Mutating a minibinder against a bacterial NlpC/P60 domain

The starting design is an 81-residue minibinder that meets its target, a bacterial NlpC/P60 domain-containing protein, mainly through its first helix.

Target sequence: MSFDLYIENAITWAKARVNSPEYAFKCLAFVEDAYEESNNVEIFGGSTAKESADEYNASENAGFPPPGAFVFYDASGTLFNEYKNYGHVGLHIGDGDVVHAWDRIRIDNYLELENLSSAPGWTNPKYIGWAPVERIFAGYRKK

Starting binder sequence: MLEFDMFGFRFVVRPLEEPDPETGLTLYEIRITDPDGNVYLATDEIPDPFQVLFRLGAYASSRAFYRLLEEHGIEPVREED

A model of the two together, with the target as the first chain:
Amino acid sequence: MSFDLYIENAITWAKARVNSPEYAFKCLAFVEDAYEESNNVEIFGGSTAKESADEYNASENAGFPPPGAFVFYDASGTLFNEYKNYGHVGLHIGDGDVVHAWDRIRIDNYLELENLSSAPGWTNPKYIGWAPVERIFAGYRKK
Amino acid sequence: MLEFDMFGFRFVVRPLEEPDPETGLTLYEIRITDPDGNVYLATDEIPDPFQVLFRLGAYASSRAFYRLLEEHGIEPVREED
């Protein structure tokens, strides 16, 4: 099965929202909605960006992502006196460009994204690797 | 003071007047109201209140928020407490 149309729709959906604060810091929800809302599907992953990276085995793909891949980062900080890796995630739209939800929807190069400054007490994002659309869509449902 | 909604939960983060006597850092009260109107109160030492929003945003949805509260011993406030 080809996912090319699903990828094209997700990328178009995400790019249309560049500079919007609607998904401020909702990095995982944004990329999931890019696929789900644009294609009327439901996809499944972890509860946080880091849990999704682990579930999709993103660390096995540490190199240059294919278009439409989720690209994952370690990103840690403290909440309720517990230091934890919450992760960060974006959608690769081609040529190393990642659309992702920071304080607003941004496009950053997948490695230069590591240079974004987090809030005090957070680590900067550290690239883990990517998950292909075939893995992201494992078990998906059409609506 | 910072107020925001996240996945159907309402958050109000405000500084307390007295810093943590052991660290000297500002203590914040985090008031959390769930979709049913239950109120939870927590305190946290954070560099600024925006970090609450920033950290919670990494979740896909509110499904894990009750587990998060339980894991940190944050229980609903009874009545006028």
């Amino acid at each position: 099965m080809s996912f090319d149309l699903y990828i094209e729709n997700a990328i178009t959906w995400a790019k249309a929202r560049v500079n919007s604060p609607e998904y401020a810091f909702k990095c995982l929800a944004f990329v999931e909605d890019a696929y789900e809302e644009s294609n009327n599907v439901e996809i499944f992953g972890g509860s946080t960006a880091k849990e999704s990276a682990d579930e999709y085995n993103a660390s096995e793909n540490a190199g240059f992502p294919p278009p439409g891949a989720f690209v994952f980062y370690d990103a840690s900080g403290t909440l309720f006196n517990e230091y934890k890796n919450y992760g960060h995630v974006g959608l690769h739209i081609g040529d190393g460009d990642v659309v992702h939800a920071w304080d607003r929807i941004r496009i950053d190069n997948y490695l230069e994204l590591e240079n974004l400054s987090s809030a005090p007490g957070w680590t900067n994002p550290k690239y883990i690797g990517w998950a292909p659309v075939e893995r992201i869509f494992a078990g998906y449902r059409k609506k | 003071m910072l107020e925001f909604d996240m996945f159907g939960f309402r958050f109000v983060v405000r500084p307390l007047e007295e810093p943590d006597p052991e660290t000297g850092l500002t203590l914040y009260e985090i008031r959390i109201t769930d979709p049913d109107g239950n109120v939870y109160l927590a305190t946290d030492e954070i560099p600024d209140p925006f970090q609450v929003l920033f950290r919670l945003g990494a979740y896909a949805s509110s499904r894990a928020f009750y587990r998060l509260l339980e894991e940190h011993g944050i229980e609903p406030v009874r009545e006028e407490d």

On that helix, binder F54 lies among target F25, W102, S118, A119 and W122, while binder R55 reaches target L79, Y86 and W122. Binder I30, A42, D44, L68, H72 and I74 gather around target F80, and binder M6 and F7 rest against target K26. Each reported effect rests on how a predicted complex is rated, so neither structures nor outcomes are measured. Mutations are always in the binder, and each step is made on the baseline, the best design up to that point.

Step 1. D48S/A60S changes two loop residues. D48 only grazes target A119 and P120, while A60 touches target L28 and shares a backbone hydrogen bond with target S47. The pair is a predicted gain and becomes the baseline. Both serines keep the old contacts, and binder E45 adds a backbone hydrogen bond to target N81. So small a change in contacts does not clearly explain the gain.

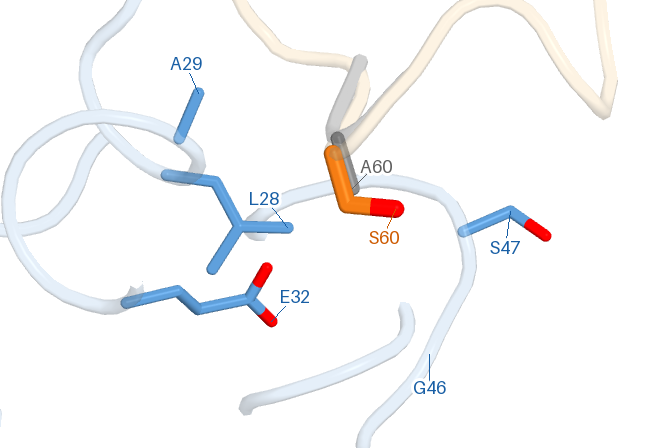
A60S near target L28, G46 and S47, with the old side chain in gray, the new one in orange and target residues in blue. Dashes in these pictures mark polar contacts in a single prediction; only those that persist from model to model count as bonds in the text.

Step 2. F50A/R55Y alters the first helix. In the baseline, F50 rests on target W122, and R55 lies along target G77, L79, Y86 and W122 while hydrogen bonding to the backbone of target S76. The result is a large predicted loss, and the variant cannot be placed reliably. Alanine removes an aromatic contact, and a rigid tyrosine may fit poorly where arginine could bend.

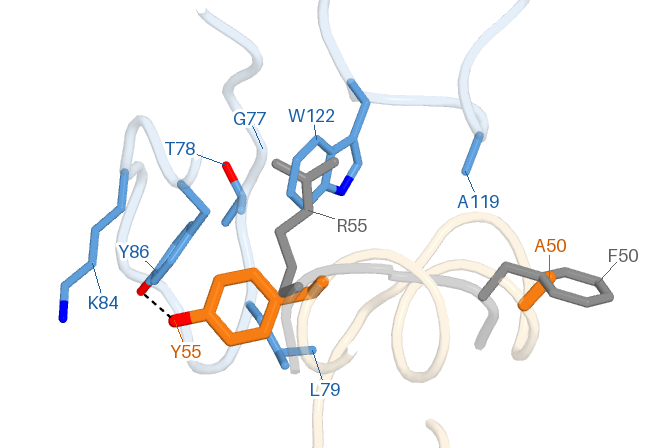
R55Y and F50A with target L79, Y86 and W122.

Step 3. L56K/G57W replaces a leucine that touches target L79 and a glycine that skims target F25, K26 and C27. This is expected to reduce affinity sharply, and no dependable binding arrangement emerges. Lysine brings charge to a hydrophobic contact, and tryptophan probably needs more room than the glycine site offers.

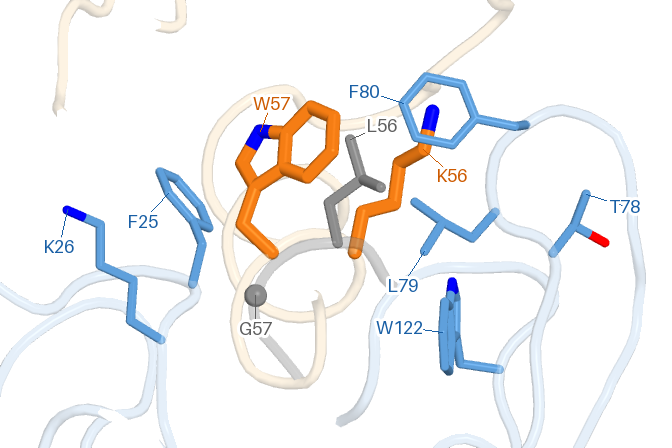
G57W and L56K with target F25, K26 and L79.

Step 4. F7Y/D44W changes F7, which contacts target K26 and A29, and D44, which lies against target F80 and hydrogen bonds to the backbone of target F80 and N81. The variant comes out far behind in the prediction, with its position uncertain. Tryptophan may crowd that target loop, although the added hydroxyl at position 7 could also contribute.

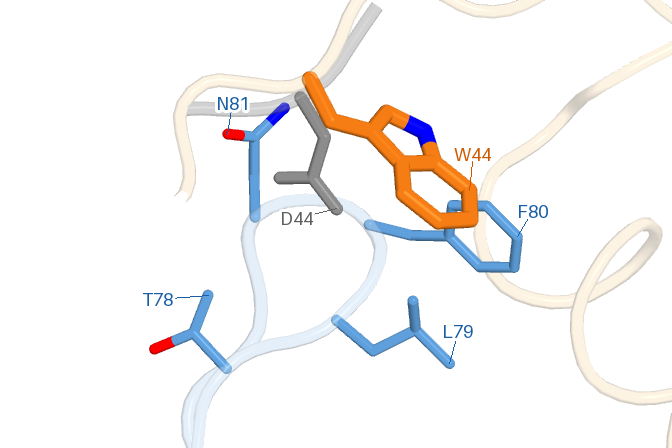
D44W laid onto the earlier design's pose, near target L79, F80 and N81.

Step 5. P47F/F50V swaps out the proline against target P120 and G121 and the phenylalanine against target W122. A predicted loss follows, and the model does not settle on a complex. Proline may help shape the loop leading into the helix, and valine is both shorter than phenylalanine and less suited to a helix.

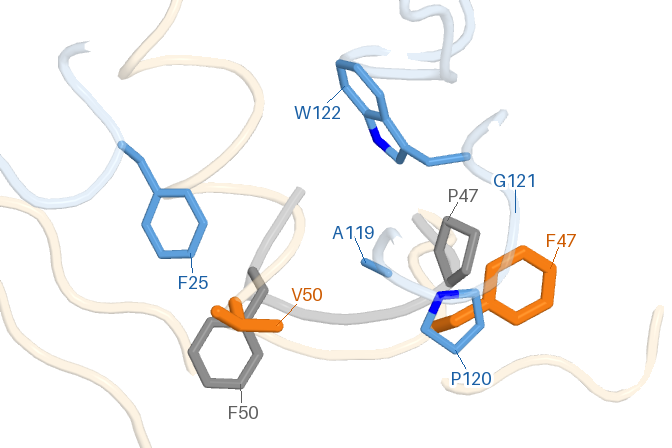
P47F and F50V with target P120, G121 and W122.

Step 6. R55Q/Y59R changes R55, still beside target L79, Y86 and W122, and Y59, which covers target S47, T48 and Y86. The prediction puts this pair far behind, without a trustworthy placement. Both new side chains have polar ends, and giving up the aromatic contact with target Y86 is one plausible cost.

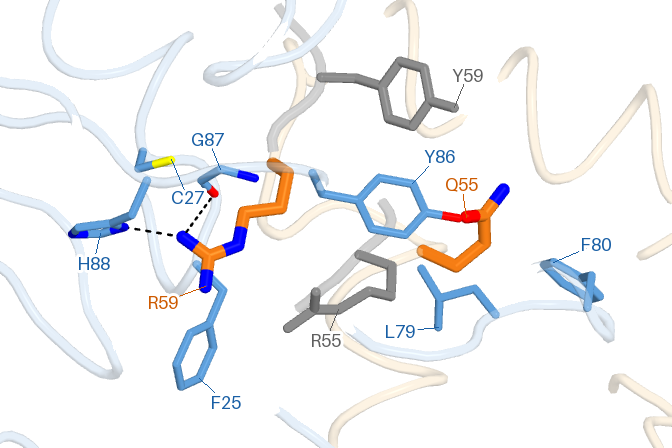
R55Q and Y59R with target L79, Y86 and G87.

Step 7. Q51E/R55A pairs another change to R55 with one to Q51, which touches target G121 and W122 and hydrogen bonds to target W122 and the backbone of target P120. The pair is expected to enhance affinity greatly and becomes the baseline. Binder E51 trades the bond to target P120 for one to the backbone of target T78, and adds a bond from its own backbone to target W122. Binder A55 still touches target L79, Y86 and W122. A methyl group may let the helix sit closer while glutamate accepts hydrogen bonds alongside it, but the two effects cannot be separated.

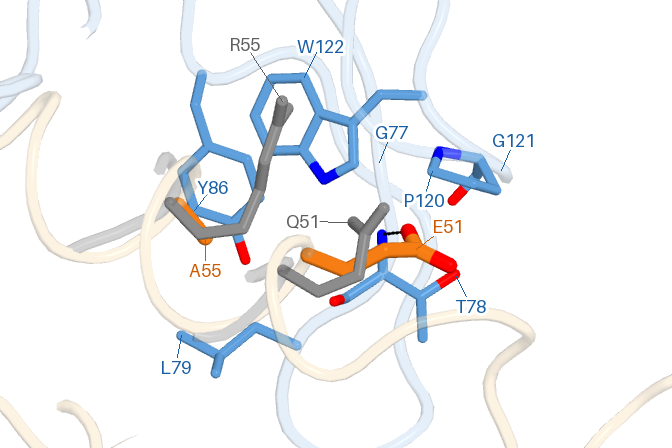
Q51E and R55A with target T78, L79, Y86 and W122.

Step 8. F7W/A55P changes F7, against target K26 and A29, and the alanine among target L79, Y86 and W122. The predicted loss is large. P55 keeps the same neighbors, but W7 no longer reaches target K26. Binder S60 gains hydrogen bonds, while binder D44, P47 and S48 lose contacts. Proline lacks a backbone NH and may distort the helix.

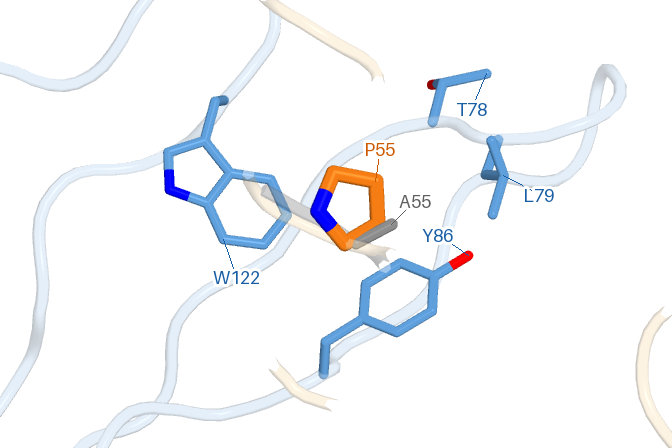
A55P among target L79, Y86 and W122.

Step 9. D44A/F54E removes the aspartate that touches target L79 and F80 and bonds to the backbone of target F80 and N81, along with the phenylalanine among target F25, W102, S118, A119 and W122. The prediction is essentially unchanged, and the baseline stays. A44 only brushes target N81. E54 still reaches target F25, A119 and W122 and hydrogen bonds to the backbone of target A119, which may offset the lost packing. Neither original side chain appears indispensable.

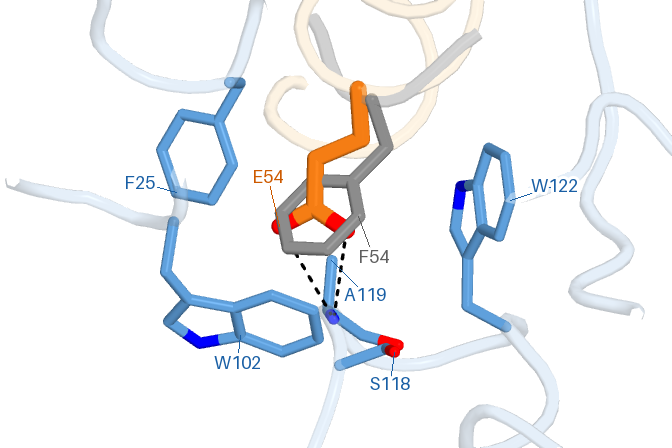
F54E with target F25, W102, A119 and W122.

Step 10. S48L/A55D replaces the serine against target P120 and the alanine beside target L79, Y86 and W122. Affinity is expected to fall steeply, and the binder finds no clear position. Aspartate would probably shed water to sit among nonpolar side chains, which is costly, and leucine may crowd the loop.

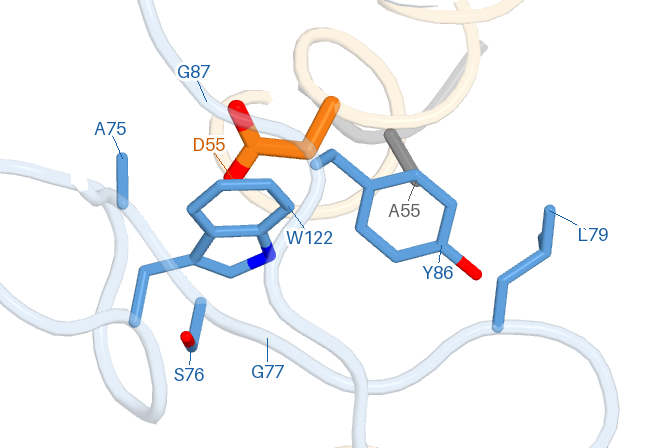
A55D laid onto the earlier design's pose, near target L79, Y86 and W122.

Step 11. I30K/A55K puts lysines in place of I30, which touches target F80, and A55, between target L79, Y86 and W122. This variant falls far behind in the prediction and has no reliable docking. Each mutation brings a long, charged side chain to a hydrophobic contact, so either could be responsible.

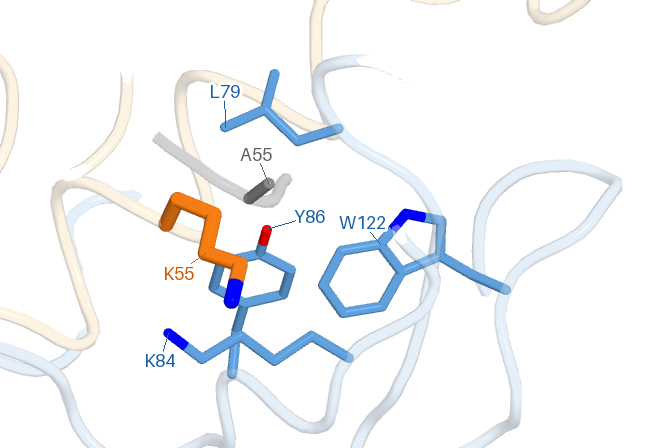
A55K laid onto the earlier design's pose, near target L79, Y86 and W122.

Step 12. A58S/L68F changes A58, which touches target Y86 and shares a backbone hydrogen bond with target A49, and L68, which meets target F80 from the second helix. A large predicted loss results. S58 keeps the alanine's contacts, and F68 reaches target L79 as well as F80. However, binder I32 loses target F80, and binder T43 and D44 lose hydrogen bonds to target N81. The larger ring may displace this target loop.

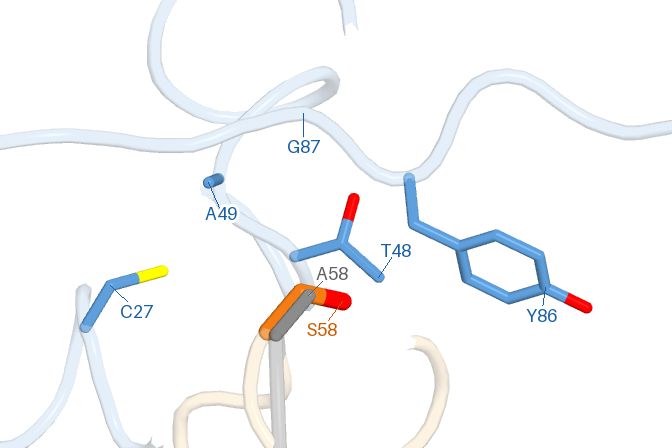
A58S with target T48, A49 and Y86.

Step 13. E51V/S60V replaces the glutamate bonded to target T78 and W122 and the serine that meets target L28 and S47. The pair is expected to reduce affinity greatly, and its placement is doubtful. Valine cannot make the glutamate's side-chain hydrogen bonds, and its branching may also suit the loop at position 60 poorly.

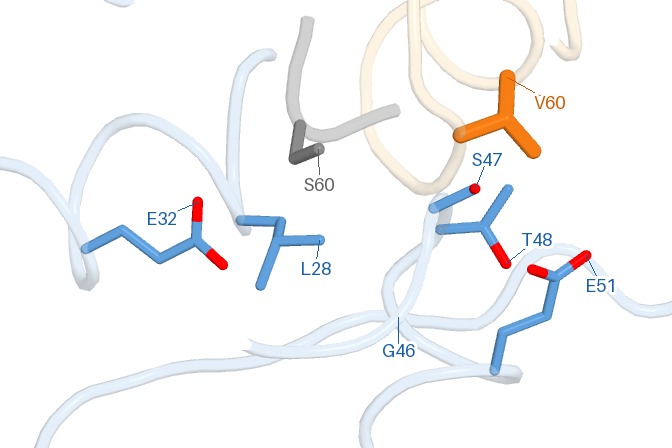
S60V laid onto the earlier design's pose, near target L28, G46 and S47.

Step 14. E45L/L68F changes E45, whose backbone bonds to target N81, and L68, against target F80. The variant comes out far behind in the prediction. L45 makes no consistent target contact, and F68 again reaches target L79. Binder S60 and R67 gain bonds to target S47, but binder I32, T43 and D44 lose the same contacts as in step 12, pointing toward the shared phenylalanine.

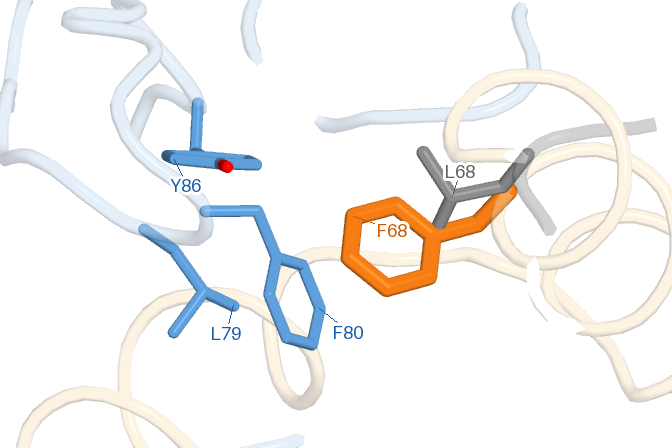
L68F with target L79, F80 and Y86.

Step 15. A55I/L68F enlarges the alanine beside target L79, Y86 and W122 and the leucine beside target F80. The predicted loss is again large. I55 keeps the alanine's neighbors, and F68 and binder I46 add contacts with target L79, yet the same contacts with target F80 and N81 disappear. That pattern accompanies L68F with every partner, suggesting crowding, and leaves the isoleucine's own effect unclear.

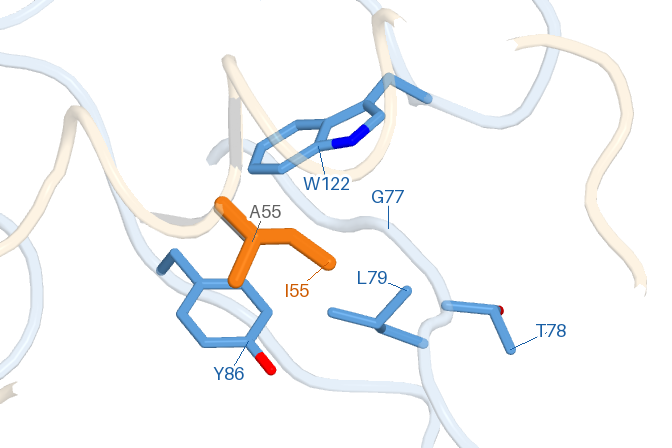
A55I with target L79, Y86 and W122.

Step 16. L53F/G57D changes the leucine against target F25 and the glycine that lightly meets target F25, K26 and C27. Predicted affinity drops sharply, with no well-defined complex. As in step 3, there may be little room for a side chain at position 57, though the larger ring at 53 could also interfere.

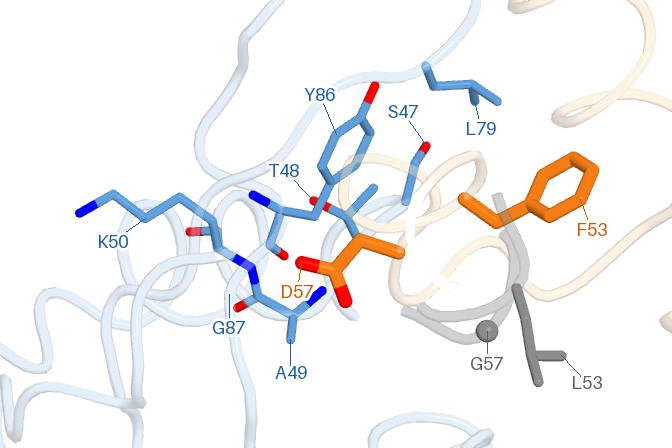
G57D and L53F laid onto the earlier design's pose, with target T48, A49 and Y86.

Step 17. F54R/A55R places arginines at neighboring sites, where F54 touches target F25, W102, S118, A119 and W122, and A55 touches target L79, Y86 and W122. This is a large predicted loss. R54 gives up target S118 and A119, R55 trades target W122 for G77, and binder I46, S48 and E51 also lose contacts. The long, charged side chains may push the helix out of its close fit.

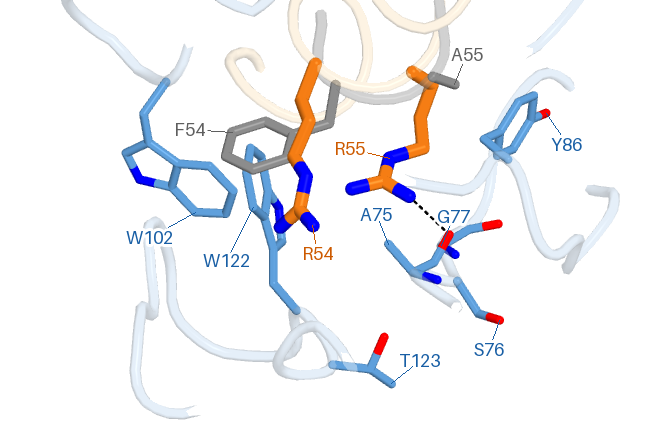
F54R and A55R with target G77, Y86, W102 and W122.

The best design is the baseline from step 7, carrying D48S/Q51E/R55A/A60S. It comes out far ahead of the start in the prediction, with a confidently modelled interface.

Final binder sequence: MLEFDMFGFRFVVRPLEEPDPETGLTLYEIRITDPDGNVYLATDEIPSPFEVLFALGAYSSSRAFYRLLEEHGIEPVREED

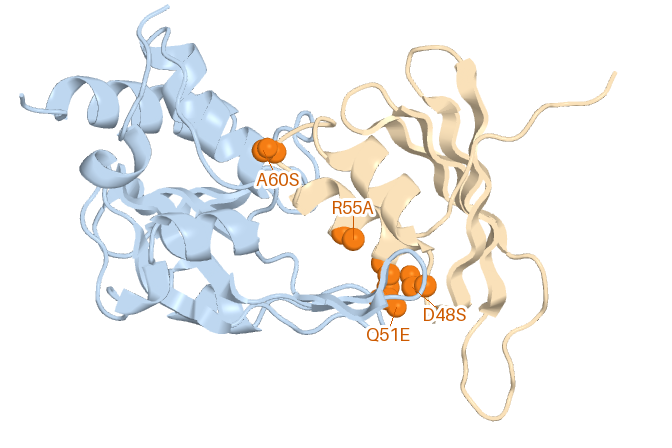
The final complex, with the target in pale blue, the binder in pale orange and side chains that differ from the start as orange spheres.

For this target, the predictions favor a closely seated helix, with alanine at binder position 55 against target L79, Y86 and W122, and glutamate at 51 bonding to target T78 and W122. They favor keeping glycine at 57, leucines at 53 and 56, and tyrosine at 59 against target Y86, with serines at 48 and 60. Target F80 is best served by a mostly aliphatic cradle that includes binder I30, I32 and L68, with the binder strand at 43 to 45 hydrogen bonded to target N81. Position 54 has some latitude, since glutamate there is tolerated together with alanine at 44. The predictions discourage bulk, charge or proline at 55, large or charged side chains at 57, lysine at the hydrophobic contacts, and phenylalanine at 68. Every mutation is tested in a pair, so these single-position preferences remain inferences.